Side-chain changes in a minibinder modelled against recombination protein uvsY

The starting design was an 80-residue minibinder that laid two helices against a largely helical surface of its target, recombination protein uvsY. All structures and binding outcomes described here are computed predictions, with no affinity measurements behind them.

Target sequence: MRLEDLQEELKKDVFIDSTKLQYEAANNVMLYSKWLNKHSSIKKEMLRIEAQKKVALKARLDYYSGRGDGDEFSMDRYEKSEMKTVLSADKDVLKVDTSLQYWGILLDFCSGALDAIKSRGFAIKHIQDMRAFEAGK

Starting binder sequence: GREELRERREDLMREMELARLVMKVLKRALRLLREFKASGNASDEVDEEIAGAEALMAELKRNYAEAEAEYKEVEAALAS

The predicted pose of the binder on its target:
């Protein structure tokens, strides 16, 4: 899943054909459901990655604390006050955190897209109300 | 006729509003991508994502400007 693909999809999805308002109103519900499914799928993946981060943090904490399994432990000894800095620079932890940050950008985009599709729904209703008012004057 | 012009004016206003909503979402995405890059995550892939968002933003700005120009022409026609 790439941000560029989501952006192009949203640009296409906000279009309203004002000659087919009944269809566009029904389609807006389906569009909202589609974006909600994208949002939920991203959130699920982020929860999985958050769990991976906890596992990575524990494994690296054990490594730097000398509690590693077998020969896999740091030869250097670190004070408790140093541990936060050592872990923050750990390559494995940084990789997981970087991935989580990118997925967070995708989630934020889907949140914005849901707002845009809701506004699209209001726009459709506004057109319908204006046409009903003009017909009744 | 004048009724067709009024309908076109409404359609143009709506087109501009929806383009503005998409541009708002893109502007936020661009800010987050640039912060992501600045935090030490520079890569060709991140640069491509930023460039893609900038290109789409430019396209939407052009579409908005074209709709705005036509809106002004419709307004002038309705005033005459």
């Amino acid at each position: 899943m790439r941000l560029e693909d989501l952006q192009e999809e949203l640009k296409k999805d906000v279009f309203i054909d004002s000659t087919k308002l009944q269809y566009e109103a029904a389609n807006n519900v389906m569009l909202y459901s589609k974006w909600l499914n994208k949002h939920s799928s991203i959130k699920k993946e982020m929860l999985r990655i958050e769990a991976q981060k906890k596992v990575a943090l524990k494994a690296r904490l054990d490594y730097y604390s000398g509690r590693g399994d077998g020969d896999e432990f740091s030869m250097d000894r670190y004070e408790k006050s140093e541990m936060k800095t050592v872990l923050s620079a750990d390559k494995d932890v940084l990789k997981v955190d970087t991935s989580l940050q990118y997925w967070g950008i995708l989630l934020d985009f889907c949140s914005g897209a849901l707002d845009a599709i809701k506004s699209r729904g209001f726009a459709i209703k506004h057109i319908q109300d204006m046409r009903a008012f003009e017909a009744g004057k | 006729g004048r009724e067709e012009l009024r309908e076109r004016r409404e359609d143009l206003m709506r087109e501009m509003e929806l383009a503005r909503l998409v541009m708002k979402v893109l502007k936020r995405a661009l800010r987050l991508l640039r912060e992501f890059k600045a935090s030490g995550n520079a890569s060709d892939e991140v640069d491509e994502e930023i460039a893609g968002a900038e290109a789409l933003m430019a396209e939407l700005k052009r579409n908005y400007a074209e709709a705005e120009a036509e809106y002004k022409e419709v307004e002038a026609a309705l005033a005459s």

Binder helix 1 ran along the site, with R14 and L18 near target I16, V22 on target V14, and V25 against target L10, F109 and G112. Further along, binder R28 formed a salt bridge with target D108, and binder L32 and F36 met the target helix around I105. From helix 2, binder E49, L56, E59 and L60 faced the target's N-terminal stretch between R2 and K11. Each step was compared with the baseline, meaning the best design up to that point.

Step 1. F36→D, in binder helix 1, was predicted to weaken binding greatly. The phenylalanine ring had rested against target T98, Q101, Y102 and I105, whereas the aspartate variant could not be placed reliably on the target. Aspartate is short and charged, so it probably left this patch uncovered and was costly to remove from water. The starting design remained the baseline.

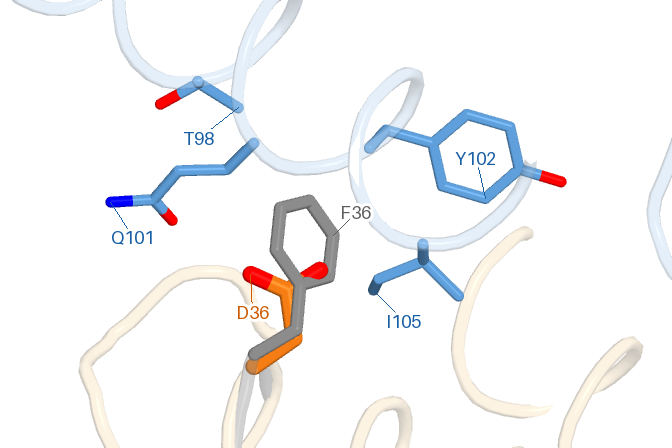
F36→D, overlaid on the earlier design's pose, with the old side chain in gray, the new one in orange and target T98, Q101, Y102 and I105 in blue. Only one of the repeated predictions is pictured each time, with dashes for its possible hydrogen bonds; the discussion ignores those that don't recur across predictions.

Step 2. A29→Y, also in helix 1, gave a large predicted loss and was dropped. The alanine had only grazed target L3, Q7 and F109, and with tyrosine no dependable binding arrangement emerged. Light contact need not mean spare room: a methyl group may fit a gap between helices that an aromatic ring would force open.

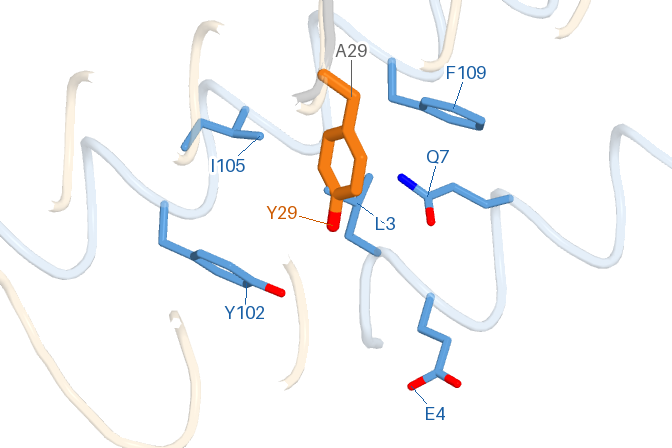
A29→Y, overlaid on the earlier pose, with target L3, E4, Q7, Y102, I105 and F109.

Step 3. With A53→M in helix 2, the design was predicted to bind much worse. Alanine had made marginal contact with target Q7, and the position of the methionine variant was uncertain. The longer side chain may have been too bulky for the space beside Q7. The baseline was retained.

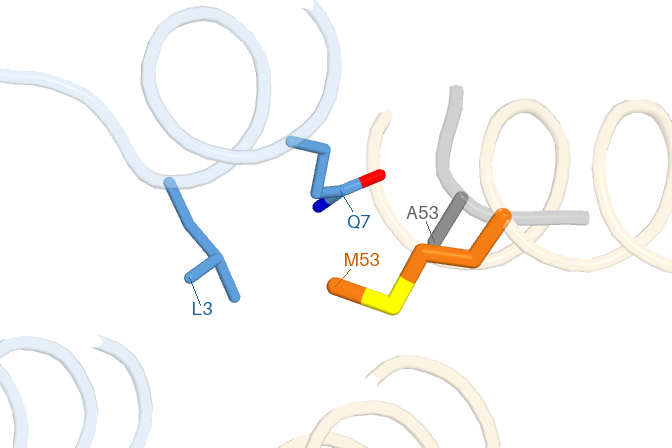
A53→M beside target L3 and Q7.

Step 4. L56→D, in helix 2, was predicted to weaken binding and was not kept. Leucine had lain against target Q7, E8 and K11, but the variant had no well-defined placement. Although aspartate could in principle pair with K11, it offered less nonpolar surface and would bring a negative charge near target E4 and E8, either of which might account for the loss.

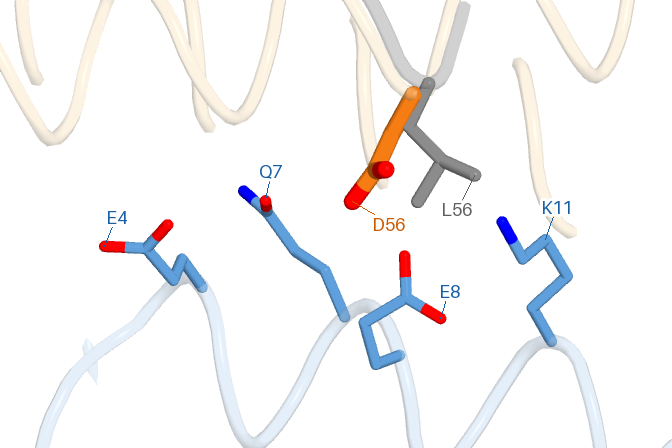
L56→D with target E4, Q7, E8 and K11.

Step 5. The helix 1 change L32→I produced a large predicted loss. Leucine had contacted target I105 and D108, and no trustworthy complex was obtained with its isomer. Isoleucine branches closer to the backbone and is somewhat less favorable in a helix, suggesting that hydrophobicity alone was not enough here. Leucine stayed.

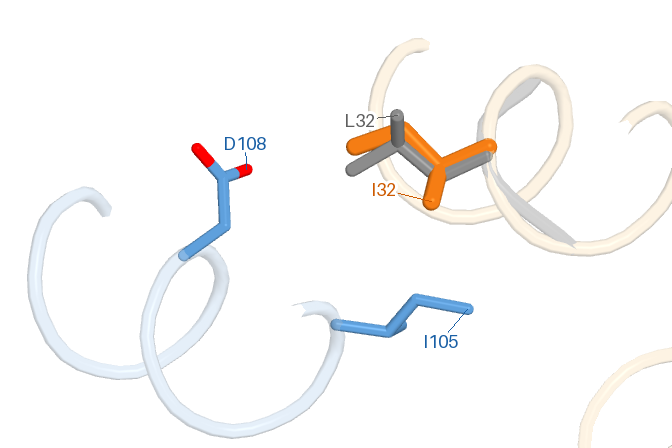
L32→I, superimposed on the earlier pose, with target I105 and D108.

Step 6. L60→E, in helix 2, was predicted to weaken binding sharply and was discarded. Leucine had leaned on target K11. Glutamate might seem a natural partner for lysine, but the variant's binding geometry was unresolved. Lysine also has a long hydrocarbon stem, and covering it may have been worth more than an added opposite charge.

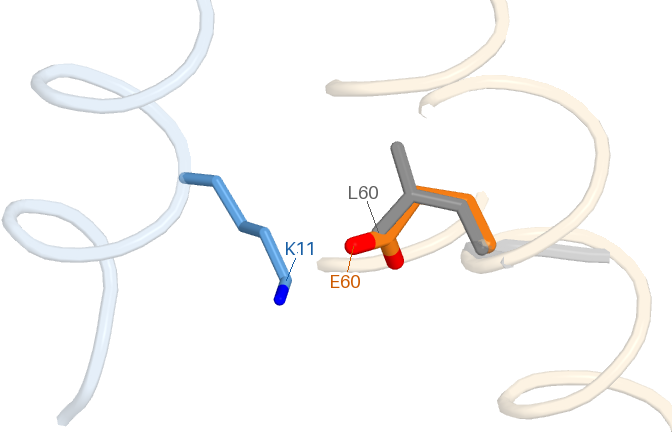
L60→E, superimposed on the earlier pose, beside target K11.

Step 7. E59→D, at the neighboring binder position, brought a predicted loss. Glutamate had formed a salt bridge with target K11, while the aspartate variant lacked a reliable fit. The charge was preserved on a side chain one methylene shorter, so reduced reach or aspartate's poorer helix propensity could have been responsible. The baseline did not change.

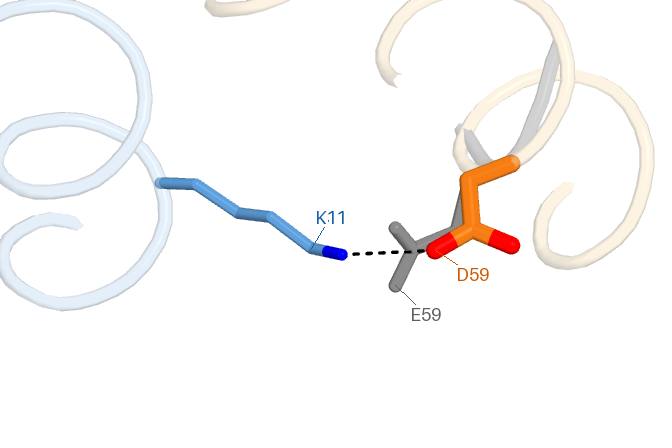
E59→D beside target K11.

Step 8. The variant carrying E49→L in helix 2 was predicted to bind far worse and was set aside. Glutamate had made a salt bridge with target R2 and hydrogen bonds to target Y102 and the backbone of target E4. With leucine, the complex was poorly defined. A hydrocarbon side chain can make none of these polar interactions, which probably explained the result.

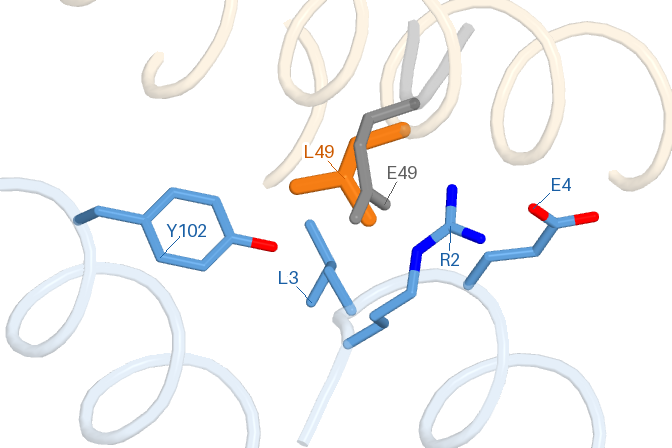
E49→L, overlaid on the earlier pose, with target R2, L3, E4 and Y102.

Step 9. F36→I, in helix 1, led to a large predicted loss. In place of the ring's contacts with target T98, Q101, Y102 and I105, there was no convincing bound arrangement. Since both charged aspartate and nonpolar isoleucine fared badly, the patch appeared to need the size or flat shape of phenylalanine, which was retained.

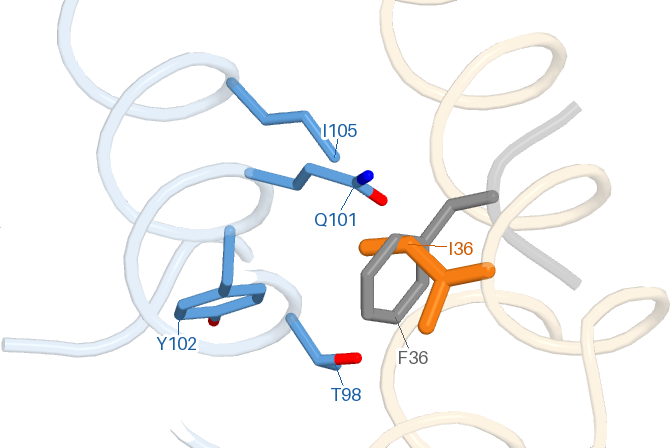
F36→I with target T98, Q101, Y102 and I105.

Step 10. L60→M, in helix 2, was predicted to weaken binding and was not adopted. Leucine's contact with target K11 again gave way to an uncertain placement. The loss was smaller than with glutamate, consistent with a preference for nonpolar character here, although flexible methionine apparently did not reproduce the fit of leucine.

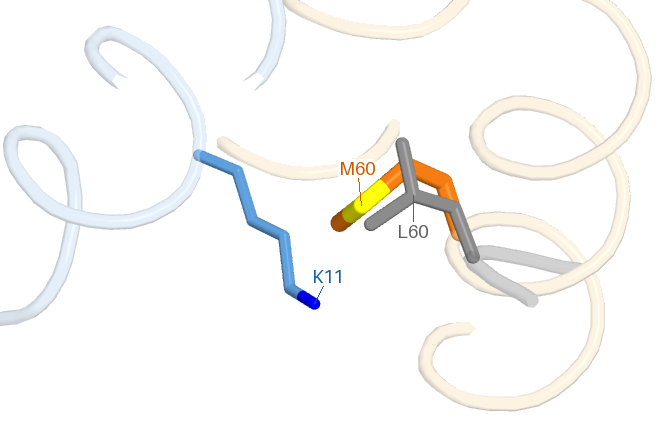
L60→M beside target K11.

Step 11. For E59→N, in helix 2, the prediction was much weaker binding. Neutral asparagine could not preserve the salt bridge to target K11, and the variant did not settle into a clear position. Aspartate, similar in length but charged, had cost less, which suggested that both charge and length mattered. The starting design was still the baseline.

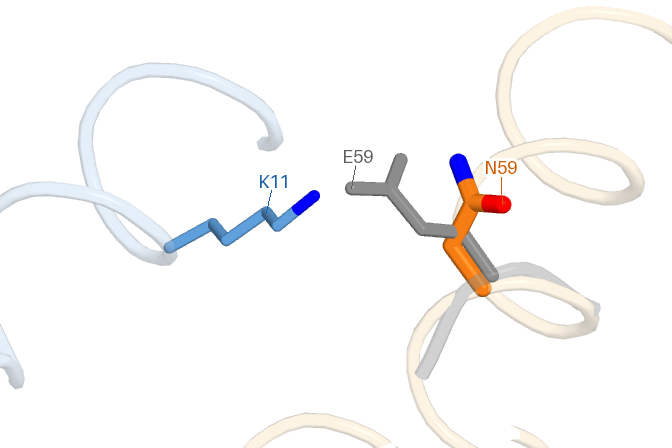
E59→N beside target K11.

Step 12. A53→S, in helix 2, was predicted to strengthen binding. Where alanine had only brushed target Q7, the serine formed a hydrogen bond with it. Packing contacts also appeared in helix 1, between binder L18 and target R120, binder L26 and target F109, and binder A29 and target L3. Unlike methionine, serine seemed small enough for the space while offering the glutamine amide a polar partner. This variant became the baseline.

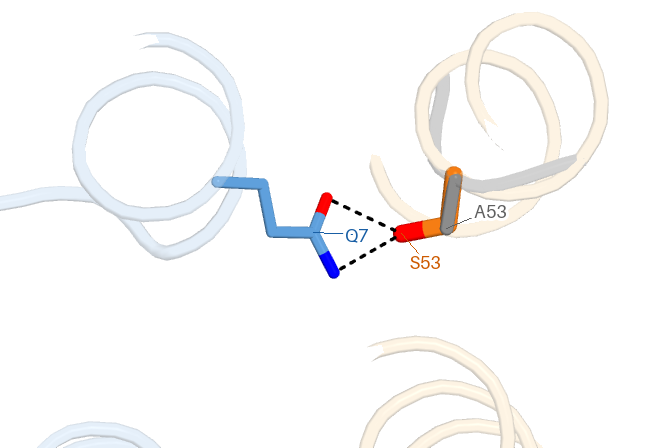
A53→S beside target Q7.

Step 13. E49→W, in helix 2 of the new baseline, gave a large predicted loss and was rejected. Glutamate had both lain against target R2 and paired with its charge, while hydrogen bonding to target Y102 and the backbone of target E4. The tryptophan variant could not be positioned with any certainty. Together with the leucine result, this implied that nonpolar bulk was no substitute for the carboxylate.

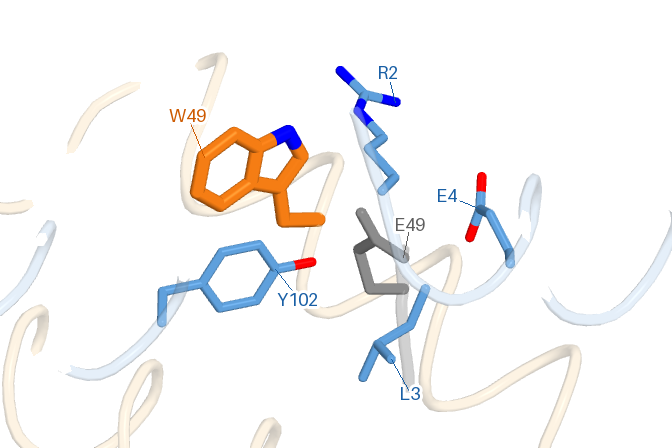
E49→W with target R2, L3, E4 and Y102.

Step 14. E7→D, near the start of binder helix 1, left predicted binding essentially unchanged. Glutamate had been only just in contact with target R131, and aspartate made no persistent contact with the target. This peripheral position probably contributed little in either form, in contrast to binder position 59, where the same shortening affected a salt bridge. The baseline kept its glutamate.

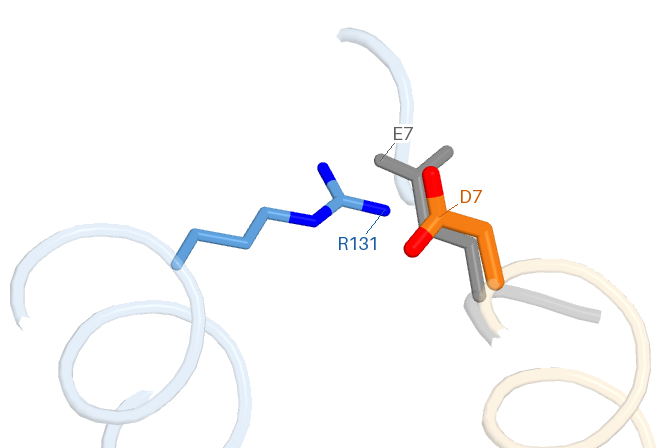
E7→D near target R131.

Step 15. With L26→V in helix 1, the design was predicted to bind better. Leucine had touched target Q7 and F109; valine kept only the Q7 contact, and binder E49 gained packing against target L3. The smaller side chain may have let the helices seat more comfortably, although the contacts alone did not explain the gain. V26 was carried forward with S53.

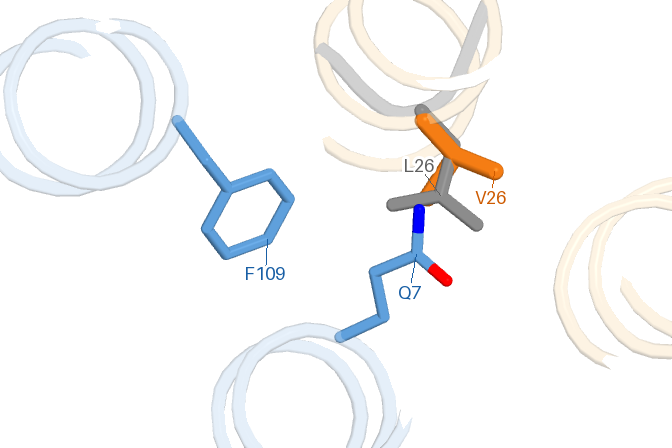
L26→V with target Q7 and F109.

Step 16. E48→Q, in helix 2, made no appreciable difference to predicted binding and was not carried forward. In the baseline, this glutamate formed a salt bridge with target R2, whereas glutamine had no lasting target partner. The bridge therefore seemed dispensable, perhaps because neighboring binder E49 also paired with that arginine.

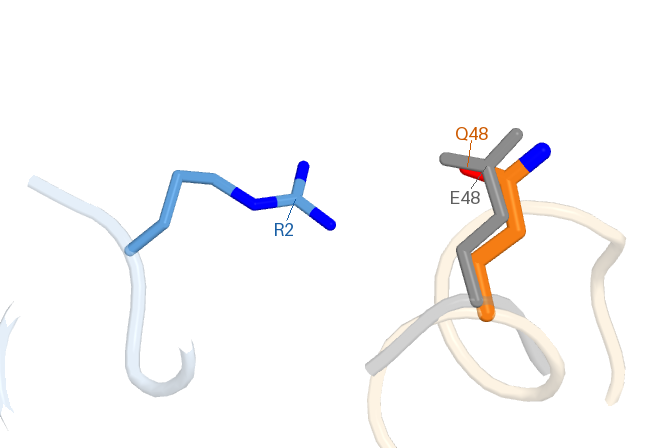
E48→Q near target R2.

Step 17. R14→L, in helix 1, yielded a predicted gain and joined the baseline. Arginine had rested against target I16 and I127 and hydrogen bonded to the I16 backbone. Leucine gave up that bond but stayed in contact with both isoleucines. Elsewhere, binder L18 gained contact with target F15, and binder E49 lost its packing against target L3. Leucine plausibly suited the nonpolar isoleucines better because it covered them without bringing a charge alongside.

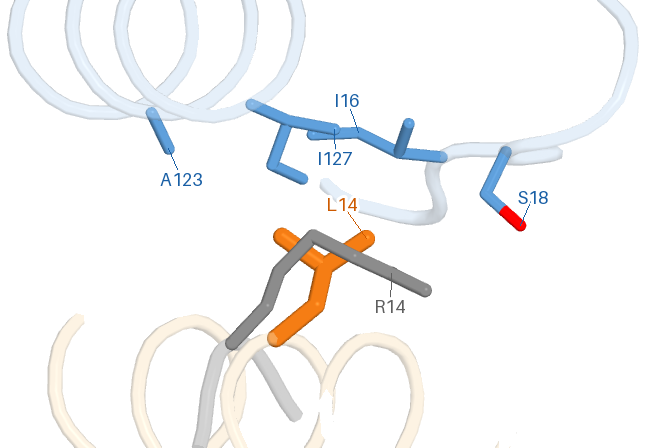
R14→L with target I16, S18, A123 and I127.

The best design overall combined A53→S, L26→V and R14→L. It was predicted to bind far better than the starting design, and its interface was modelled with confidence.

Final binder sequence: GREELRERREDLMLEMELARLVMKVVKRALRLLREFKASGNASDEVDEEIAGSEALMAELKRNYAEAEAEYKEVEAALAS

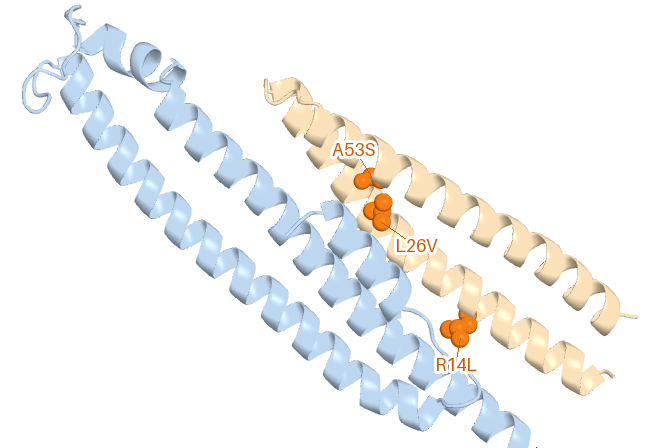
The whole final complex, with the target in pale blue, the binder in pale orange and the side chains that differ from the start as orange spheres.

Against this target, the predictions favored a mostly nonpolar face on binder helix 1, with each side chain matched to its space. That meant leucine at 14 against target I16 and I127, compact valine at 26 beside target Q7, small alanine at 29 by target L3, leucine at 32 on target I105 and D108, and phenylalanine at 36 over target T98, Q101, Y102 and I105. Binder L18, L21, V22, V25 and L33 completed this face in the final model, flanked by salt bridges from binder E10 to target R131 and binder R28 to target D108, although none of these was varied.

On helix 2, the predictions favored well-placed polar groups: glutamate at 49 for target R2, Y102 and the nearby backbone, serine at 53 for target Q7, and glutamate at 59 for target K11. Leucine was preferred at binder positions 56 and 60, even though L60 was not among the final model's contacts, while positions 7 and 48 tolerated the conservative changes tried. The predictions argued against bulky side chains at binder positions 29 and 53, acidic ones at 36, 56 and 60, hydrophobic ones at 49 and shorter ones at 59. Even exchanging one nonpolar residue for another at 32, 36 or 60 was predicted to weaken binding, so shape appeared to matter there as well as chemical class.